# Substitutions in a minibinder against an XRE family regulator

The target was an XRE family transcriptional regulator from Vibrionaceae, possibly a single domain of it.

Target sequence: MNQSILDAVMNAEGIVEPSKMAAFFHTNLKEIASLSGLPYSTLSRTERYSTIKAQQQLRNCTEVINRILPWTGNEFHAYAWYRSEGLPEFGGLTAEQLVKHDRMDALRAYLNHTSEGGYA

Starting 64-residue minibinder: MTKKQIEELRNIIDQIKEKALKGNVEEMEEFAEEFIEKYKNSKDPTKAKLAEVLESVVEMILNQ

The predicted pose of the binder on its target:
Amino acid sequence: MNQSILDAVMNAEGIVEPSKMAAFFHTNLKEIASLSGLPYSTLSRTERYSTIKAQQQLRNCTEVINRILPWTGNEFHAYAWYRSEGLPEFGGLTAEQLVKHDRMDALRAYLNHTSEGGYA
Amino acid sequence: MTKKQIEELRNIIDQIKEKALKGNVEEMEEFAEEFIEKYKNSKDPTKAKLAEVLESVVEMILNQ
């Protein structure tokens, strides 16, 4: 099983670390806050970002990026798609908006349908 | 999202990366600024969002 982004952003205990996410994208925690919909004050404190709810949000972002990375080809294209590409199936909402507004199940179903070669 | 839209975004980002890799930072900034200004002034809110995201991507690539 290839989980290269998960290996890059999780610690040994399986906790997604926002600082490792920032390193993956060559950016900072302010951008990770924007990406995830979590407050900067949550991302900057281990006890706050380690909560079940914060981890679920970070894992949702990571899952989407992991799924699109093979066809986007690089982290910059994946980041741009995640944040800016409107999905017609969702009335123009982006993947970011779906994750932020608790519609991950619908986004996951969309990605399953279109994953890797689903555009064919 | 259409196949054309995906390919257009990829092409823009790939060109930004290539110019930065070759050390052509001024050329990369001019290329990116052309699209950022075009999209920022668009009445289409998805284009305005793309302008903001492209500004971030430029900084991420330069920070690479």
């Amino acid at each position: 099983m290839n989980q290269s982004i998960l290996d890059a952003v999780m610690n040994a205990e399986g906790i997604v670390e926002p600082s490792k996410m920032a390193a993956f994208f060559h950016t900072n925690l302010k951008e990770i806050a924007s990406l995830s919909g979590l407050p900067y004050s949550t991302l900057s404190r281990t006890e706050r970002y380690s909560t079940i709810k914060a981890q679920q949000q970070l894992r949702n972002c990571t899952e989407v990026i992991n799924r699109i990375l093979p066809w986007t080809g690089n982290e910059f294209h994946a980041y741009a798609w995640y944040r800016s590409e409107g999905l017609p199936e969702f009335g123009g909402l982006t993947a970011e908006q779906l994750v932020k507004h608790d519609r991950m199940d619908a986004l996951r179903a969309y990605l399953n349908h279109t994953s890797e070669g689903g555009y064919a | 999202m259409t196949k054309k839209q995906i390919e257009e975004l990829r092409n823009i980002i790939d060109q930004i990366k290539e110019k930065a890799l070759k050390g052509n930072v001024e050329e990369m900034e001019e290329f990116a600024e052309e699209f950022i200004e075009k999209y920022k002034n668009s009445k289409d809110p998805t284009k305005a969002k793309l302008a903001e995201v492209l500004e971030s991507v430029v900084e991420m690539i330069l920070n690479q």

The site centered on a helical stretch of the target carrying Phe76, His77, Tyr79, Ala80 and Trp81. Around it lay Phe25, His26 and the charged Glu31, Arg83, Glu85 and Glu96. The binder met this surface mainly with helices 1 and 3.

All structures and outcomes described here were computed predictions, not laboratory measurements. Each mutant was made from and compared with the parent, the best binder design up to that point.

1. Isoleucine 16 in helix 1, which had no steady target contact, was changed to leucine. The predicted interaction benefited, and this mutant became the parent. Leu16 made no steady contact either, so the contacts did not explain the gain.

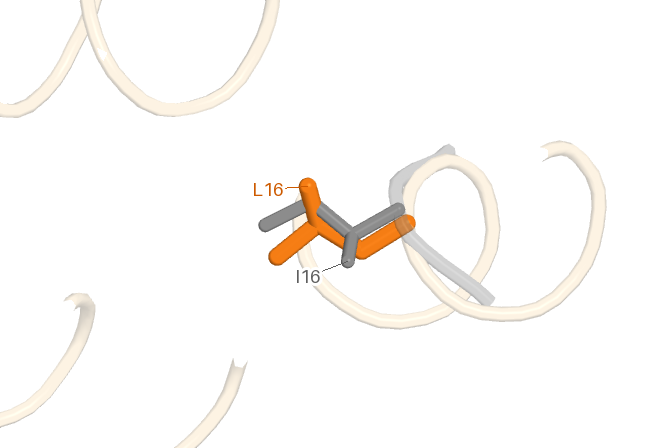
Isoleucine 16 to leucine, with the old side chain gray and the new one orange; target residues, blue in other close-ups, are too distant to appear. In every panel, a dashed line is a polar contact in that particular model; the text goes by what most predictions agree on, which may be fewer bonds.

2. Asparagine 63, which hydrogen-bonded from the end of helix 3 to the backbone of target His26, was changed to glycine. The mutant showed far poorer predicted binding and could not be placed confidently on the target. Glycine, flexible and lacking a side chain, may have frayed the helix end.

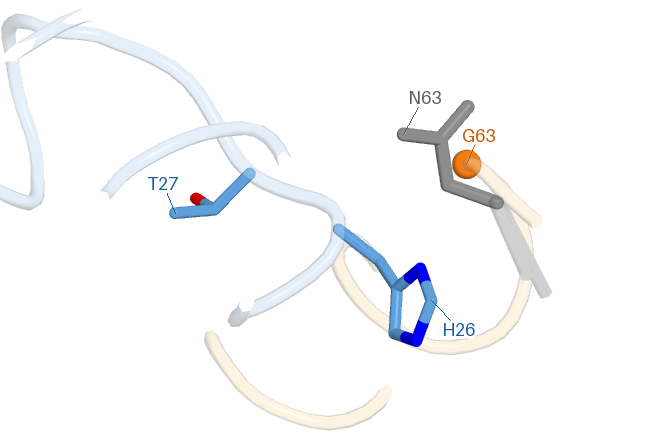
Asparagine 63 to glycine, beside target His26 and Thr27.

3. Threonine 46 in helix 3, with no lasting target contact, was changed to glycine. The binder was expected to bind much less tightly. Gly46 also stayed clear of the target, but contacts shifted elsewhere: new ones formed with target Asn74 and Arg83, while binder Val53 and Val57 lost target Tyr79. A loosened helix 3 may have been responsible.

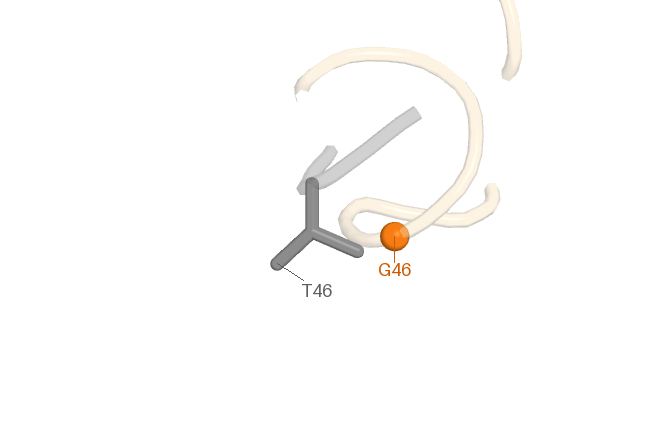
Threonine 46 to glycine, with the old binder laid onto the new pose and no target residue near enough to draw.

4. Isoleucine 61 in helix 3, which rested against target Phe76, was changed to phenylalanine. This appeared to compromise modelled binding severely. No reliable pose emerged, perhaps because the larger, rigid ring did not fit beside Phe76.

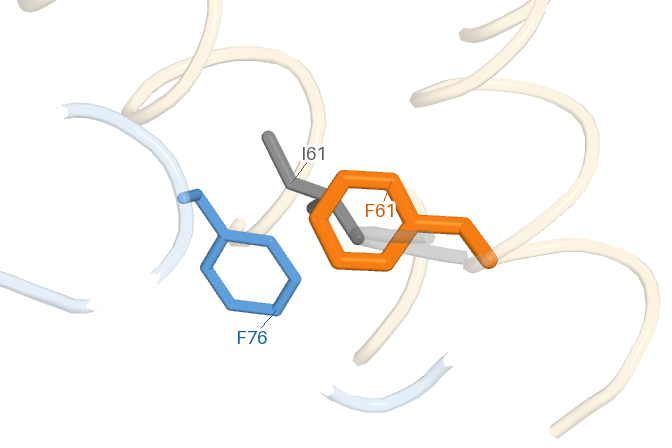
Isoleucine 61 to phenylalanine, beside target Phe76.

5. Arginine 10 in helix 1, which lay against target His77, was changed to phenylalanine. The mutant was predicted to be much the stronger binder and became the parent. Phe10 touched target Thr72 and His77, with a backbone hydrogen bond to the latter. Binder Ile6 also gained contact with target Trp81, and binder Met60 with target Glu31. A flat, nonpolar ring probably seated better here than a flexible, charged chain.

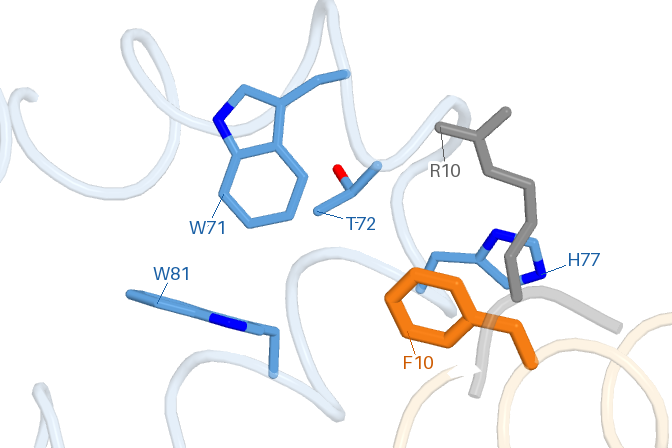
Arginine 10 to phenylalanine, among target Trp71, Thr72, His77 and Trp81.

6. Three helix 1 substitutions came together: isoleucine 6 to lysine, leucine 9 to phenylalanine and phenylalanine 10 to arginine. Ile6 had touched target Trp81, Leu9 target Ala80, and Phe10 target Thr72 and His77. The predicted interaction was essentially unaffected, and the parent stayed. Lys6 formed a salt bridge with target Glu85, Phe9 grazed target Ala80 and Ser84, and Arg10 kept only His77. The salt bridge may have offset the loss of Phe10, but it was not tested separately.

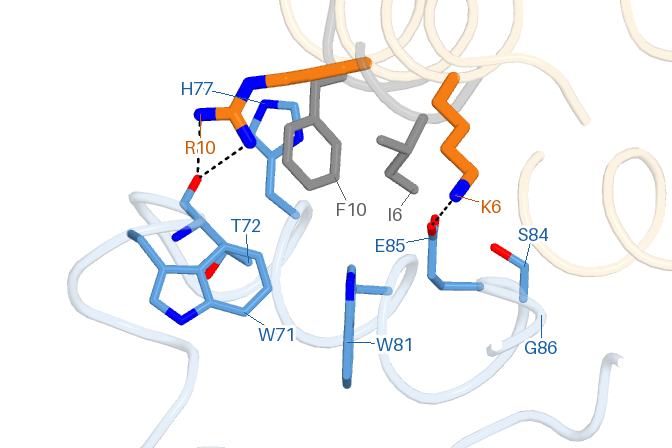
Phenylalanine 10 to arginine and isoleucine 6 to lysine, near target Thr72, His77, Trp81 and Glu85.

7. Glutamine 64, the binder's terminal residue, which touched target His26 and Phe76, was changed to serine. The mutant showed about the same predicted binding and was not kept. Ser64 retained only His26, suggesting that reaching Phe76 from here mattered little.

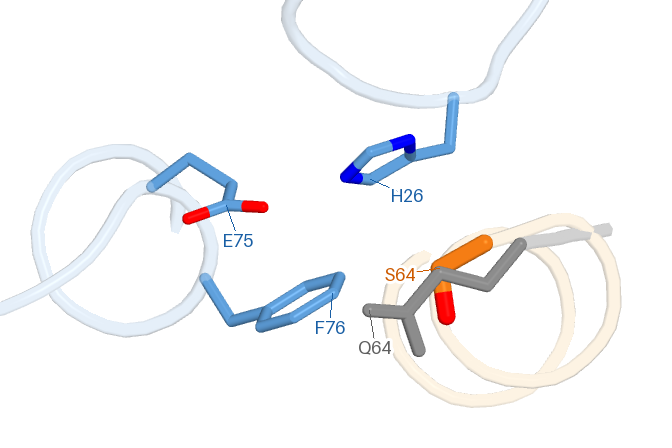
Glutamine 64 to serine, near target His26, Glu75 and Phe76.

8. Lysine 49 in helix 3, salt-bridged to target Glu96 but close to the like charge of target Arg83, was changed to tyrosine. The binder was expected to bind about as tightly, and Lys49 stayed. Tyr49 hydrogen-bonded to both residues. These bonds and the relief of repulsion plausibly balanced the lost salt bridge.

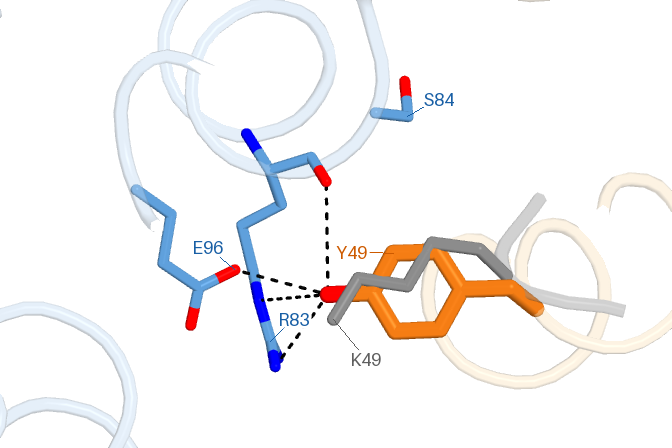
Lysine 49 to tyrosine, near target Arg83, Ser84 and Glu96.

9. Phenylalanine 10, seated on target Thr72 and His77, was changed to tyrosine. This appeared to weaken predicted binding greatly. Tyr10 still touched His77 but lost Thr72 and the backbone hydrogen bond. The added hydroxyl may have lacked room or a partner, displacing the ring.

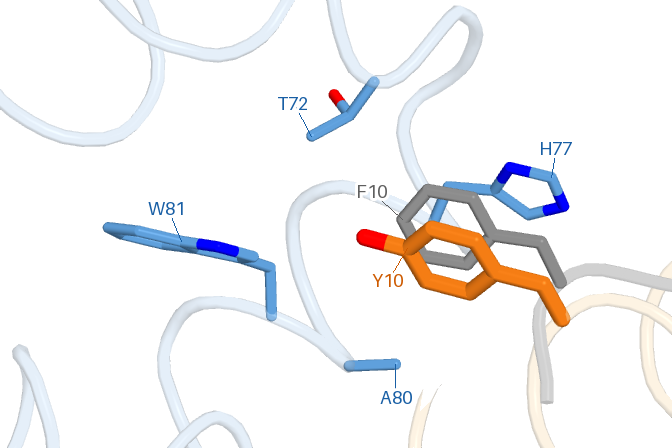
Phenylalanine 10 to tyrosine, among target Thr72, His77, Ala80 and Trp81.

10. Asparagine 63, which in this parent leaned on target His26, was changed to serine. The mutant was predicted to be about as good a binder and was not kept. Ser63 only brushed His26, so the earlier damage from glycine more likely reflected backbone flexibility than a lost contact.

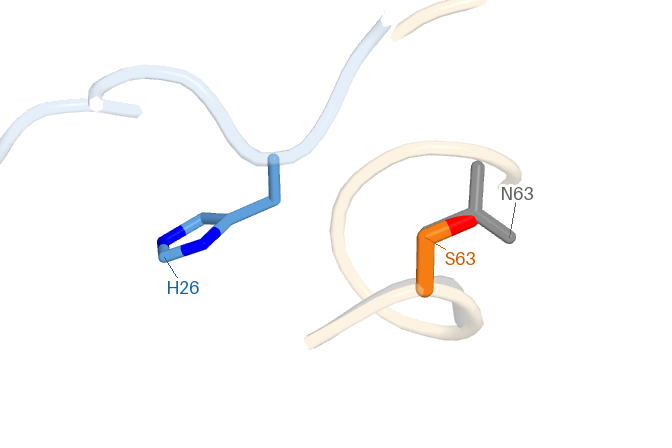
Asparagine 63 to serine, beside target His26.

11. Isoleucine 6, which touched target Trp81, was changed to methionine. The computed interaction was largely unaffected, and Ile6 stayed. Met6 held Trp81 and also reached target Glu85, suggesting that either hydrophobic chain could serve.

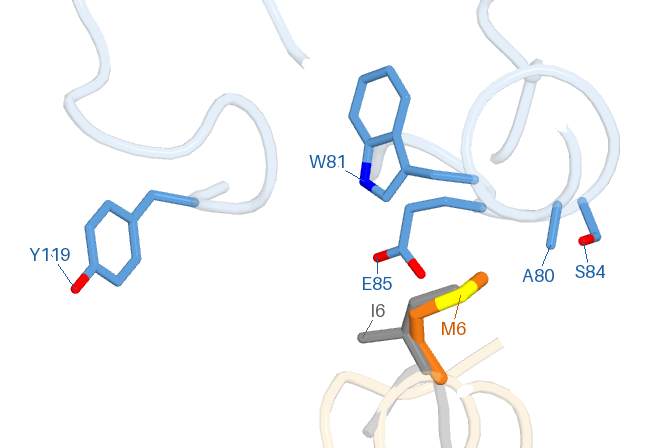
Isoleucine 6 to methionine, near target Ala80, Trp81, Ser84 and Glu85.

12. This mutant combined threonine 2 to lysine, isoleucine 13 to leucine and methionine 60 to tyrosine. Thr2, in the opening loop, had grazed target Glu85, and Ile13 in helix 1 had touched target His77. Met60 in helix 3 had nestled among target Phe25, Thr27, Glu31, Phe76 and Tyr79. The mutant showed far poorer predicted binding, with no dependable pose. Tyrosine may have overfilled the space around Met60, though the combination left the cause uncertain.

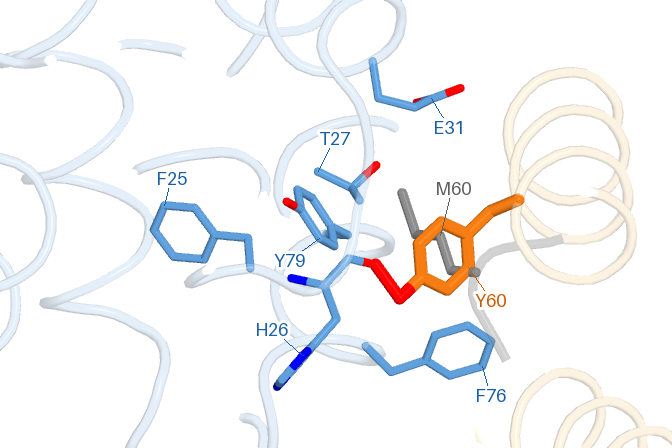
Methionine 60 to tyrosine, among target Phe25, Thr27, Glu31, Phe76 and Tyr79.

13. Isoleucine 13, against target His77, was changed to leucine on its own. The binder was expected to bind less tightly. Leu13 still touched His77, and only a contact between binder Met1 and target Ser84 disappeared, leaving no clear explanation. The milder loss suggested that leucine accounted for only part of the preceding result.

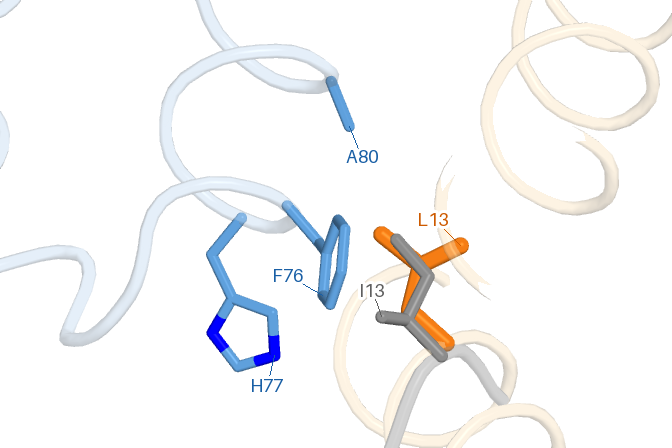
Isoleucine 13 to leucine, near target Phe76, His77 and Ala80.

14. Phenylalanine 10, in contact with target Thr72 and His77, was changed to asparagine. This appeared to compromise computed binding badly, and the binder's placement became uncertain. A small polar amide probably could not replace the ring's broad packing surface.

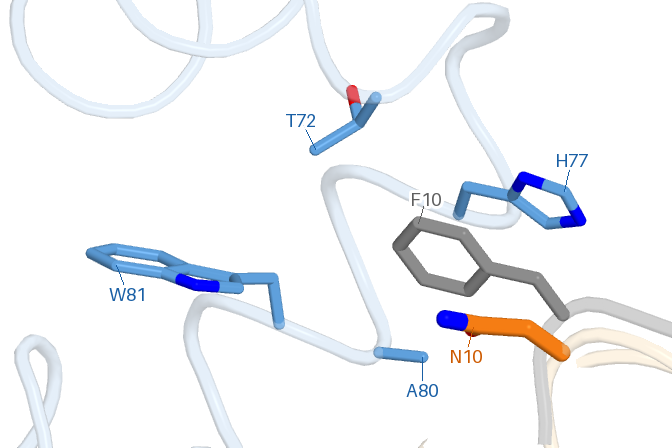
Phenylalanine 10 to asparagine, among target Thr72, His77, Ala80 and Trp81.

15. Methionine 60, which lay among the rings of target Phe25, Phe76 and Tyr79 and reached Thr27 and Glu31, was changed to lysine. The mutant was predicted to be much the weaker binder. Lys60 kept Phe76 and Tyr79 and hydrogen-bonded to the Phe25 backbone, but binder Val53 lost target Tyr79, and binder Val57 and Gln64 lost target Phe76. A charge in this largely nonpolar patch probably cost more than the hydrogen bond returned.

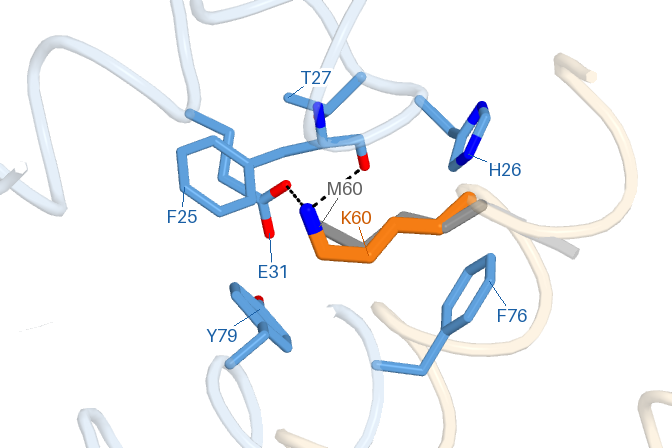
Methionine 60 to lysine, among target Phe25, Glu31, Phe76 and Tyr79.

16. This mutant combined threonine 2 to lysine, lysine 17 to isoleucine and glutamine 64 to serine. Thr2 had brushed target Glu85, Lys17 in helix 1 had touched target Phe76, and Gln64 had touched target His26 and Phe76. The predicted interaction benefited, and all three passed into the new parent. Lys2 had no steady contact, Ile17 lay against Phe76 and Ser64 kept His26, while binder Met60 lost target Thr27 and Glu31. A nonpolar partner for Phe76 was a plausible cause, as Ser64 alone had been neutral, but Ile17 was not isolated.

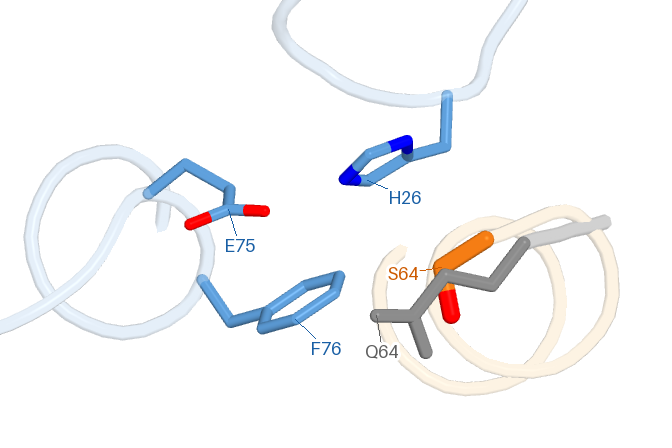
Glutamine 64 to serine within the triple mutant, near target His26, Glu75 and Phe76.

17. Serine 64, touching target His26, was changed back to glutamine. The mutant showed essentially unchanged predicted binding, and Ser64 stayed. Gln64 regained target Phe76, binder Met60 regained target Thr27 and Glu31, and binder Asn63 hydrogen-bonded to the target His26 backbone. These extra contacts apparently added little.

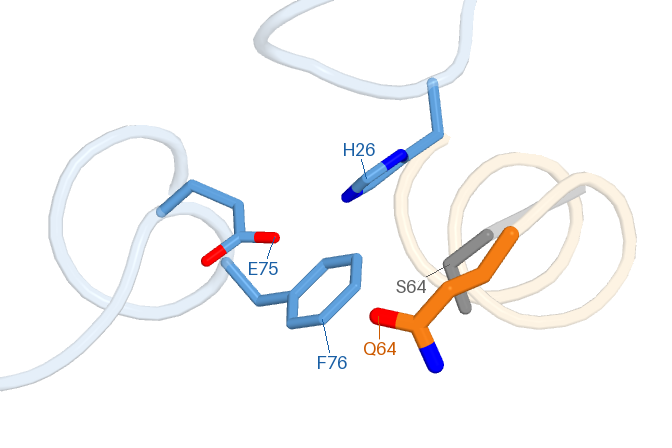
Serine 64 to glutamine, near target His26, Glu75 and Phe76.

18. Serine 56 in helix 3, hydrogen-bonded to target Glu31 and Tyr79, was changed to asparagine. The binder was expected to bind about as tightly, and Ser56 stayed. Asn56 made the same bonds, which likely explained the tolerance, although binder Phe10 lost its backbone hydrogen bond to target His77.

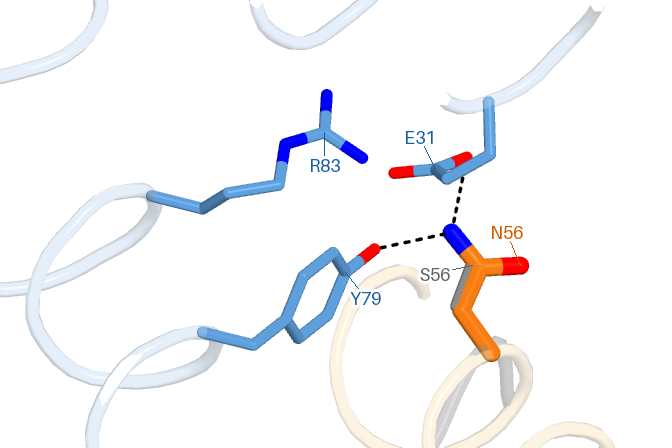
Serine 56 to asparagine, near target Glu31, Tyr79 and Arg83.

The best design overall was mutant 16, which had a confidently modelled interface and was predicted to bind far better than the start. It carried threonine 2 to lysine, arginine 10 to phenylalanine, isoleucine 16 to leucine, lysine 17 to isoleucine and glutamine 64 to serine.

Final sequence: MKKKQIEELFNIIDQLIEKALKGNVEEMEEFAEEFIEKYKNSKDPTKAKLAEVLESVVEMILNS

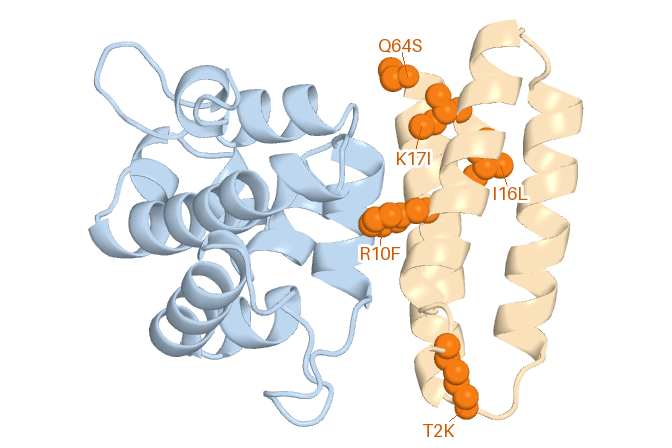
The final complex, with the target pale blue, the binder pale orange and side chains that differ from the start as orange spheres.

Against this target, the predictions favored closely fitted nonpolar side chains over the aromatic patch. On binder helix 1, that meant phenylalanine at 10 against target Thr72 and His77, isoleucine at 13 and possibly 17, and leucine at 16, away from the interface. On helix 3, it meant keeping Met60 and Ile61, which with Val53 and Val57 covered target Phe25, Phe76 and Tyr79.

Binder positions 49 and 56 accepted other hydrogen-bonding side chains, position 6 accepted methionine, and positions 63 and 64 accepted serine. The predictions disfavored glycine at 46 or 63 in helix 3, polar groups at 10, lysine at 60, and a bulky ring at 61 and perhaps at 60.